Q: The target is a LuxR family transcriptional regulator from Chitinophagaceae: MQTTATNRIETSLSSLSPREVEILYWIAEGKGSKEIAATLHLSVHTVQKHTKNIYRKLDVHNKIEALNKTKWLIASLYRNRN

The starting antibody Fv, with heavy (HC) and light (LC) chains each numbered sequentially: VH: DVQLQESGPSLVKPSQTLSLTCSVTGDSITRGSWSWIRKFPGNRLEYMGYVTEGGSAYYNPSLKSRISITRDTSKNQYYLDLNSVTTEDTATYYCANSSDGYWGQGTLVTVSA VL: DIVLTQSPATLSVTPGNSVSLSCRASQSIGKLLHWYQQKSHESPRLLIKYQVFFQSGIPSRFSGSGSGTDFTLSINSVETEDFGMYFCQQDDNGSSTFGGGTKLEIK

This is the structural model for those sequences.
Amino acid sequence: MQTTATNRIETSLSSLSPREVEILYWIAEGKGSKEIAATLHLSVHTVQKHTKNIYRKLDVHNKIEALNKTKWLIASLYRNRN
Amino acid sequence: DVQLQESGPSLVKPSQTLSLTCSVTGDSITRGSWSWIRKFPGNRLEYMGYVTEGGSAYYNPSLKSRISITRDTSKNQYYLDLNSVTTEDTATYYCANSSDGYWGQGTLVTVSA
Amino acid sequence: DIVLTQSPATLSVTPGNSVSLSCRASQSIGKLLHWYQQKSHESPRLLIKYQVFFQSGIPSRFSGSGSGTDFTLSINSVETEDFGMYFCQQDDNGSSTFGGGTKLEIK
Repeated sequence: MQTTATNRIETSLSSLSPREVEILYWIAEGKGSKEIAATLHLSVHTVQKHTKNIYRKLDVHNKIEALNKTKWLIASLYRNRN
Repeated sequence: DVQLQESGPSLVKPSQTLSLTCSVTGDSITRGSWSWIRKFPGNRLEYMGYVTEGGSAYYNPSLKSRISITRDTSKNQYYLDLNSVTTEDTATYYCANSSDGYWGQGTLVTVSA
Repeated sequence: DIVLTQSPATLSVTPGNSVSLSCRASQSIGKLLHWYQQKSHESPRLLIKYQVFFQSGIPSRFSGSGSGTDFTLSINSVETEDFGMYFCQQDDNGSSTFGGGTKLEIK
């Protein structure tokens, strides 16, 4: 069961690039585009472009929809849930 | 496969400028950020600074105005210049893409008269 | 400057046992902390970014926890390949700093 659930979570996130997953994580942590750009050492333009790509890949229109659709997936990134 | 290779002198005299080159293959230096880190004798690591995809550089305040990180996108290379070196600047110098975890092998630079 | 204090300086462990390596920041850094492993004569190897993103090939026995000022890297059931130096790094726009390291050695 855990292996099956992990595979489904990984499959859901697999449409996003590693950078897009990082950006989504920081969006969920409440950072704006300028903060994310500073955190990841990117330009604000690049962060905004990735954010639009995230929304397109998730078939959502805004941050709230993106977070609702991926909240449980982001939580699965933690290995320290002992 | 991203690879980074440091090159430059292994011996520099005090008061001179230490100049190193990082050659990058397998990815463009116009994507992400590219940094210099050094390891002193005794295993202490110091983050020196980085250059962004847009070409802006950010530096460790402890190095103040004696550091410069620049790039040449046509050669896919970026550079470290450290002015007015002393024996305290003897270290192994690494270039790295810190966000993706790709590091060069490192190059030992000794500052000695 | 943000100071990272790693403790202990040396940690001796018998393979198969679990360990925790501590990194403490002098002020809150949220989750902006990374862990590296460095073996003798090798470049540092990034293990985990922001306490949550493990690099490819890092075994599942590694985990990170903490936020703010107190951070832990845990290794469940240490294997012989895990011995070496471990460094934490906080990442702050070129003023990034490293901890002094913890040496993980065989008991």

A: None of these binders has been made or tested; structures and outcomes alike are computed.

Q: LC Tyr50 rests against target Trp26, Thr39 and Leu40 and hydrogen-bonds to Thr39's backbone; LC Phe54 has no lasting contact. Does LC Y50R+F54R strengthen predicted binding?

A: No, predicted binding weakens, and no reliable pose emerges. Arginine may suit that largely nonpolar patch poorly, though either mutation could be responsible.

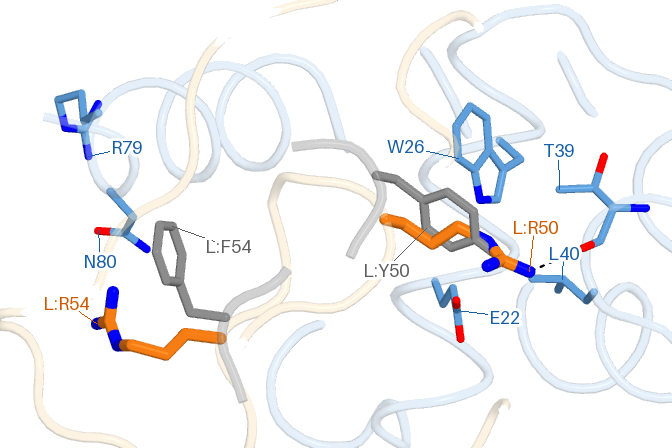
LC Y50R+F54R near target Trp26, Thr39, Leu40 and Asn80, with old side chains gray, new ones orange and target residues blue. In every panel, a dashed line is a polar contact in that particular model; a bond that most other predictions lack is treated as absent in the text.

Q: HC Glu53 hydrogen-bonds to target Ser43 and Thr46, LC Lys31 to Tyr25, and LC Gly94 makes no stable contact. Would HC E53D with LC K31R+G94T tighten or loosen the modelled grip?

A: Tighten it greatly, making this the running best. Asp53 keeps the hydrogen bonds, Arg31 lies against target Tyr78, Thr94 stays free, and LC Asn93 bonds to target Ala38's backbone. The shorter acid may hold the same bonds with less flexibility, but its share is unknown.

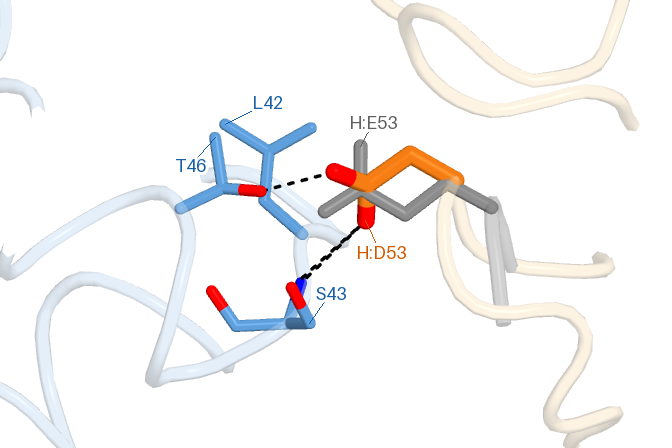
HC E53D beside target Leu42, Ser43 and Thr46.

Q: HC Ser33 and LC Asp91 hydrogen-bond to target His41, and HC Asp53 to Ser43 and Thr46. How would HC S33T+D53T with LC D91I change engagement?

A: It sharply weakens predicted engagement, leaving no dependable pose. Three branched side chains may disrupt the polar network around His41 and Ser43.

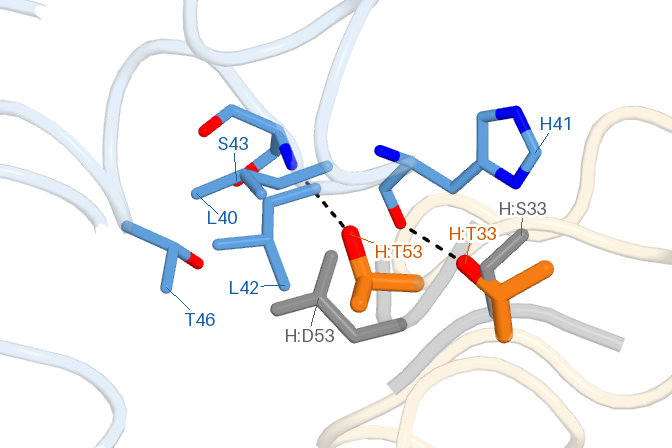
HC S33T+D53T near target His41, Ser43 and Thr46.

Q: LC Leu32 touches target Trp26, LC Asp91 bonds to His41, and LC Asp92 has no regular partner. Does LC L32A+D91F+D92A represent an improvement?

A: Yes, a predicted improvement, and the new running best. Ala32 still touches Trp26, and Ala92 grazes Thr39. Phe91 lies against Thr39 and His41, its backbone bonding to Thr39. HC Tyr47 now meets His41, and the LC framework backbone bonds to target Arg81, although LC Asn93 loses Ala38. Aromatic packing on histidine plausibly helps, but is not isolated here.

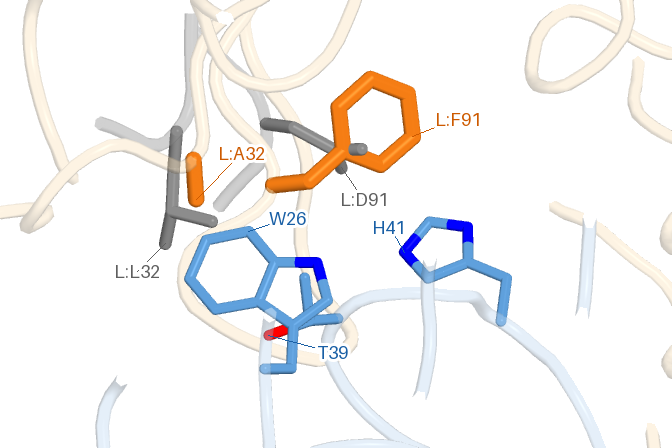
LC L32A+D91F with target Trp26, Thr39 and His41.

Q: HC Gly32 skims target Leu42, and HC Tyr50 leans on His41. Does HC G32D+Y50F bring stronger binding than the running best?

A: No, predicted binding weakens greatly. Asp32 forms a salt bridge with target Arg19 and Phe50 still meets His41, but the pose moves: HC Tyr47 loses His41 and HC Thr52 loses Leu42. The new bridge may come at the expense of the fit around this target loop.

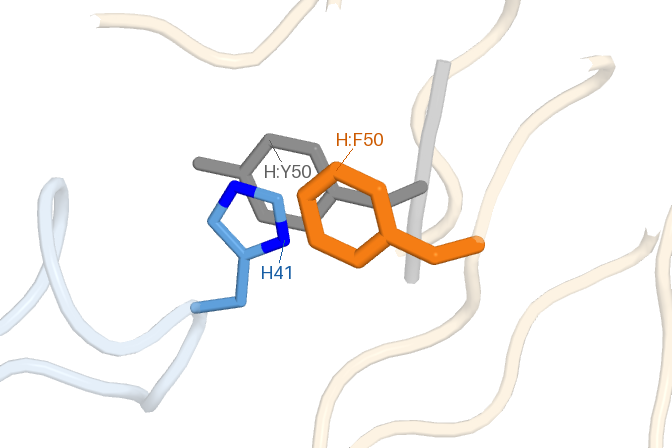
HC Y50F beside target His41.

Q: HC Asp100 forms a salt bridge with target Arg19, close to the like-charged Glu22, and LC Arg31 rests on Tyr78. Would HC D100S with LC R31L tighten or loosen the grip?

A: Loosen it substantially, by prediction. Ser100 finds no partner, and Leu31 lies on Tyr25. The binder shifts, losing contacts with target Arg81 and between LC Val52 and Tyr25. The salt bridge probably outweighed the nearby repulsion, though losing Arg31 may also matter.

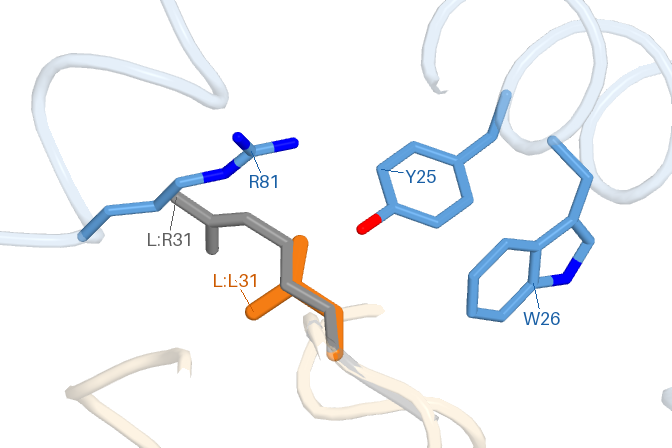
LC R31L near target Tyr25, Trp26 and Arg81, with the old binder overlaid on the new pose.

Q: HC Asp53 bonds to target Ser43 and Thr46, LC Tyr50 covers Trp26, Thr39 and Leu40, and LC Phe91 covers Thr39 and His41. How would HC D53S with LC Y50M+F91N change engagement?

A: Modelled engagement falls steeply, with no trustworthy pose. Removing two rings and a carboxylate probably strips too much support at once.

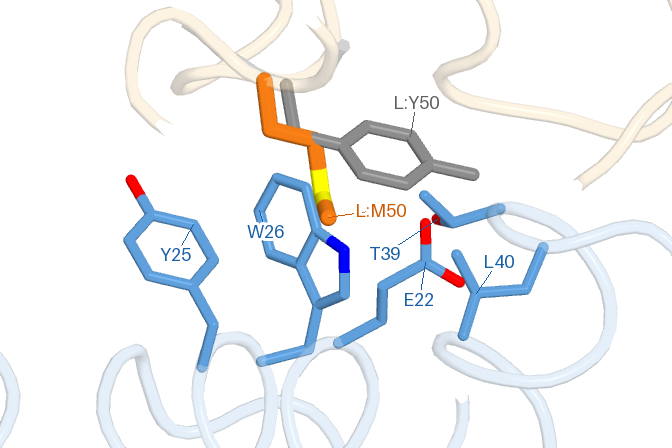
LC Y50M near target Tyr25, Trp26, Thr39 and Leu40.

Q: HC Ser33 bonds to target His41's backbone, HC Asp53 holds Ser43 and Thr46, and LC Phe91 presses on His41. Is HC S33A+D53N with LC F91L an improvement?

A: No, a large predicted regression, without a settled pose. These conservative swaps remove a hydroxyl, a charge and a ring, any of which might matter.

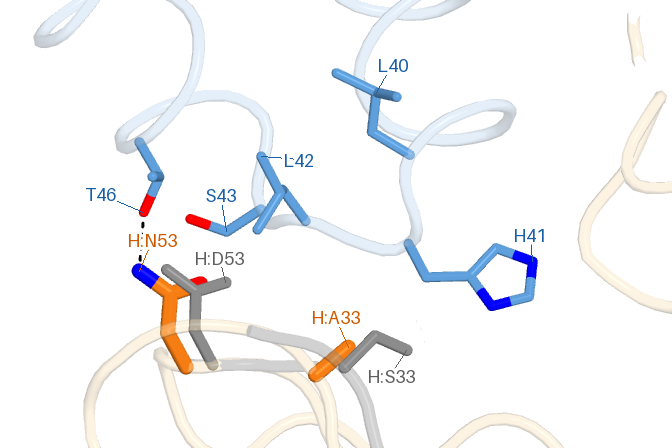
HC S33A+D53N near target His41, Ser43 and Thr46.

Q: HC Thr52 contacts target Leu42, and HC Ser99 only brushes Arg19. Does HC T52D+S99A bring stronger binding?

A: Yes, much stronger predicted binding, so it becomes the running best. Asp52 touches both Leu42 and Ser43, while Ala99 grazes Leu40. HC Ser33 loses its bond to His41, and HC Asp53 its packing on Thr46. A closer fit at Ser43 may help, but the contacts do not explain so large a gain.

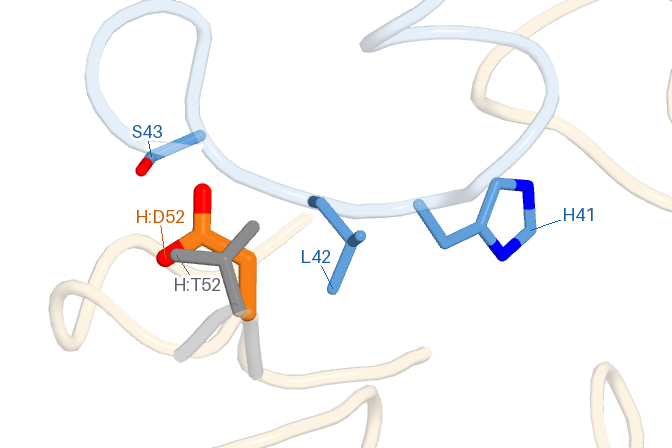
HC T52D beside target His41, Leu42 and Ser43.

Q: HC Asp52 meets target Leu42 and Ser43, LC Phe91 meets Thr39 and His41, and LC Thr94 now touches Ala38. Would HC D52Y with LC F91R+T94S tighten or loosen the grip?

A: Loosen it markedly in the model. Tyr52 keeps the same partners, and Arg91 adds hydrogen bonds to Thr39 and His41 but stops packing on Thr39. Ser94 only skims Ala38 and His41, and HC Asp53 loses Leu42. The added bonds may not repay burying a charge and loosening the packing.

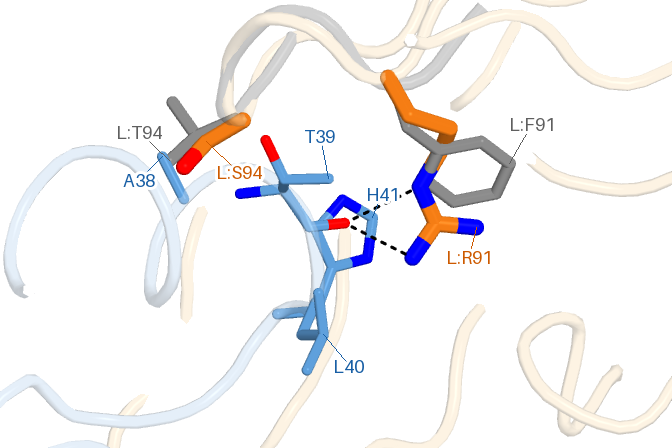
LC F91R+T94S near target Ala38, Thr39 and His41.

Q: LC Phe53 nestles among target Val21, Glu22, Tyr25 and Leu77, LC Phe54 now lies on Asn80 and Arg81, and LC Ala92 grazes Thr39. How would LC F53L+F54N+A92Y change engagement?

A: It greatly weakens computed engagement. Leu53 and Asn54 hold nothing consistently. Tyr92's backbone bonds to Thr39, but LC Tyr50 leaves Thr39 for Glu22. The smaller side chains probably cannot cover what the rings did.

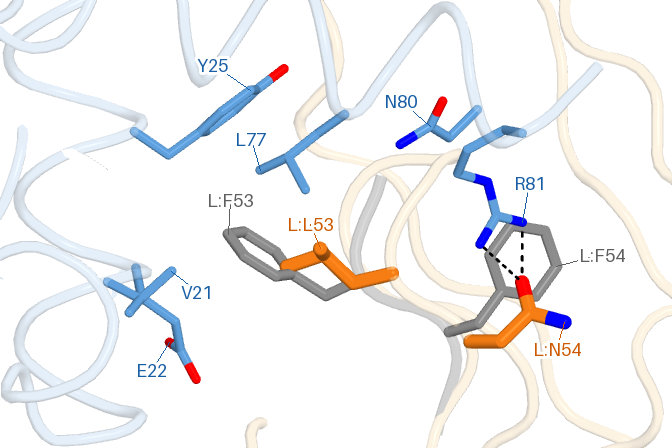
LC F53L+F54N near target Val21, Tyr25, Leu77 and Arg81.

Q: HC Gly32 skims target Leu42, LC Phe91 holds Thr39 and His41, and LC Asn93's backbone bonds to His41. Is HC G32A with LC F91Y+N93I an improvement?

A: No, a major predicted regression. Ala32 still skims Leu42, Tyr91 keeps His41 but loses Thr39, and Ile93 merely brushes Ala38 and His41. LC Tyr50 also loses its bonds to target Tyr25 and Thr39. The added bulk may unseat the light chain's hydrogen bonds.

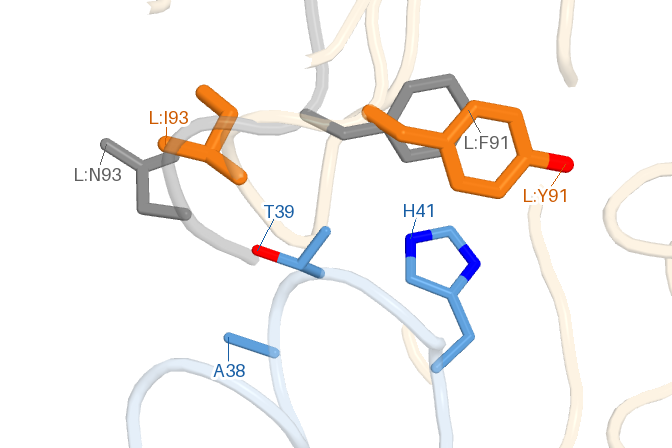
LC F91Y+N93I near target Ala38, Thr39 and His41.

Q: HC Ser33 and HC Tyr50 both sit against target His41. Does HC S33I+Y50F bring stronger binding?

A: No, predicted binding drops sharply, and the pose is uncertain. Isoleucine may crowd His41, or Tyr50's hydroxyl may matter, since the earlier mutant carrying Y50F also fared poorly.

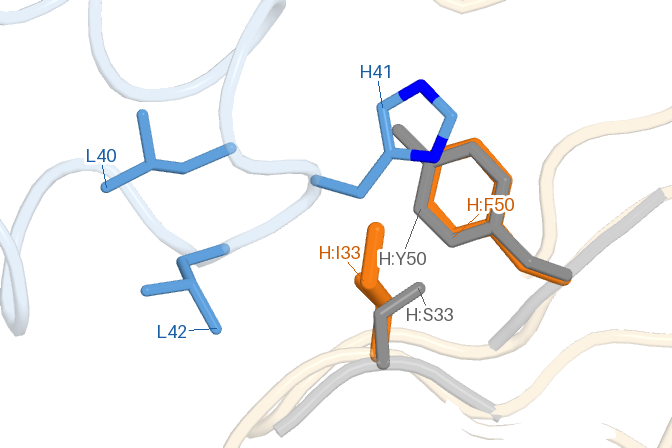
HC S33I+Y50F near target Leu40, His41 and Leu42, overlaid on the earlier design's pose.

Q: HC Ser33 and LC Phe91 flank target His41, and HC Asp53 bonds to Ser43 and Thr46. Would HC S33T+D53G with LC F91H tighten or loosen the grip?

A: Loosen it considerably, the predictions say, with no clear pose. Glycine cannot make Asp53's side-chain bonds, and histidine may be too polar a substitute for Phe91.

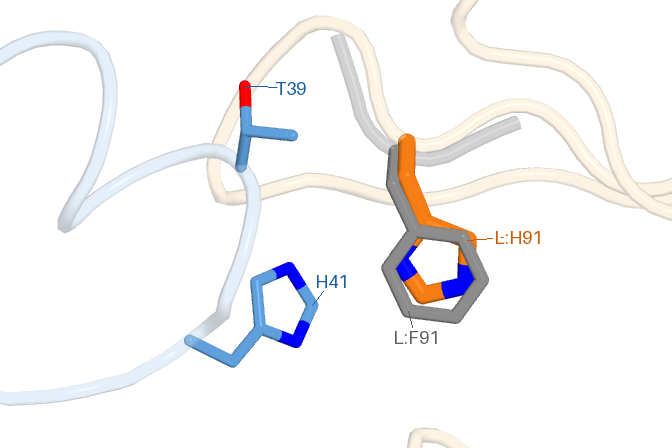
LC F91H beside target Thr39 and His41, overlaid on the earlier design's pose.

Q: HC Tyr50 rests on target His41, HC Ala99 grazes Leu40, and LC Asn93's backbone bonds to His41. How would HC Y50L+A99F with LC N93L change engagement?

A: It severely weakens predicted engagement, and no convincing pose remains. Losing a ring beside His41 while adding bulk near Leu40 may spoil the fit.

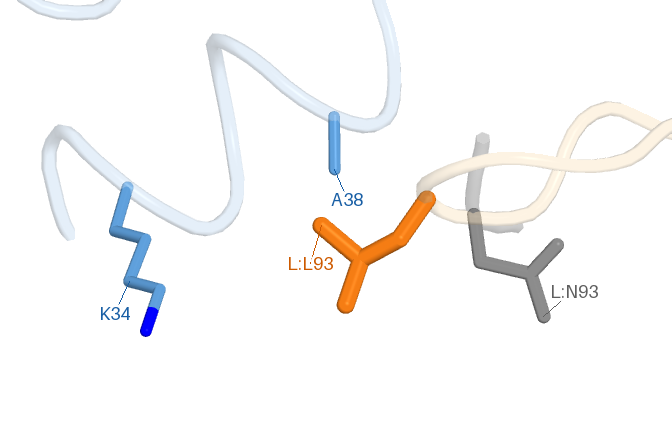
LC N93L near target Lys34 and Ala38, overlaid on the earlier design's pose.

Q: Which design is best overall?

A: The one carrying HC T52D+E53D+S99A and LC K31R+L32A+D91F+D92A+G94T, predicted to bind far better than the start: VH: DVQLQESGPSLVKPSQTLSLTCSVTGDSITRGSWSWIRKFPGNRLEYMGYVDDGGSAYYNPSLKSRISITRDTSKNQYYLDLNSVTTEDTATYYCANSADGYWGQGTLVTVSA VL: DIVLTQSPATLSVTPGNSVSLSCRASQSIGRALHWYQQKSHESPRLLIKYQVFFQSGIPSRFSGSGSGTDFTLSINSVETEDFGMYFCQQFANTSSTFGGGTKLEIK

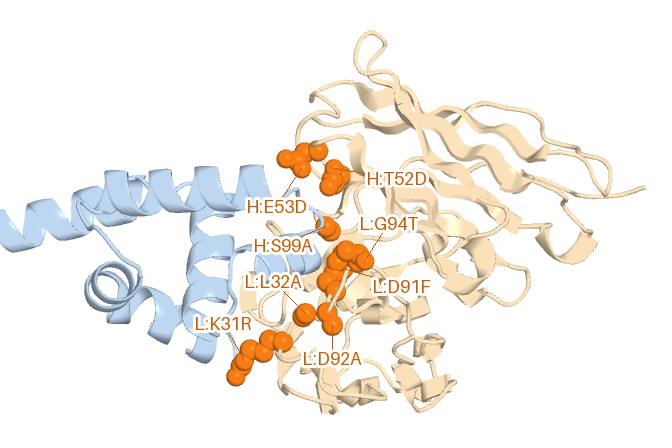
The final complex, with the target pale blue, the binder pale orange and the changed side chains as orange spheres.

Q: What does this target want from a binder?

A: The predictions favor surrounding target His41 with aromatic rings, at HC Tyr47, HC Tyr50 and LC Phe91, beside a small HC Ser33. They favor short acids at HC 52 and 53, where Asp53 hydrogen-bonds to target Ser43 and Thr46, and HC Asp100 opposite Arg19.

Along the target's helices, they favor LC Tyr50 over Trp26, Thr39 and Leu40, LC Phe53 among Val21, Tyr25 and Leu77, LC Lys49 paired with Glu22, and LC Arg31 on Tyr25 and Tyr78. LC Phe54 and the framework backbone hold target Arg81.

They disfavor replacing those rings, neutralizing HC Asp53 or Asp100, and enlarging HC Gly32, Ser33 or Ala99. Every mutation came in combination, so these preferences are inferences, and a new hydrogen bond or salt bridge does not guarantee a better prediction.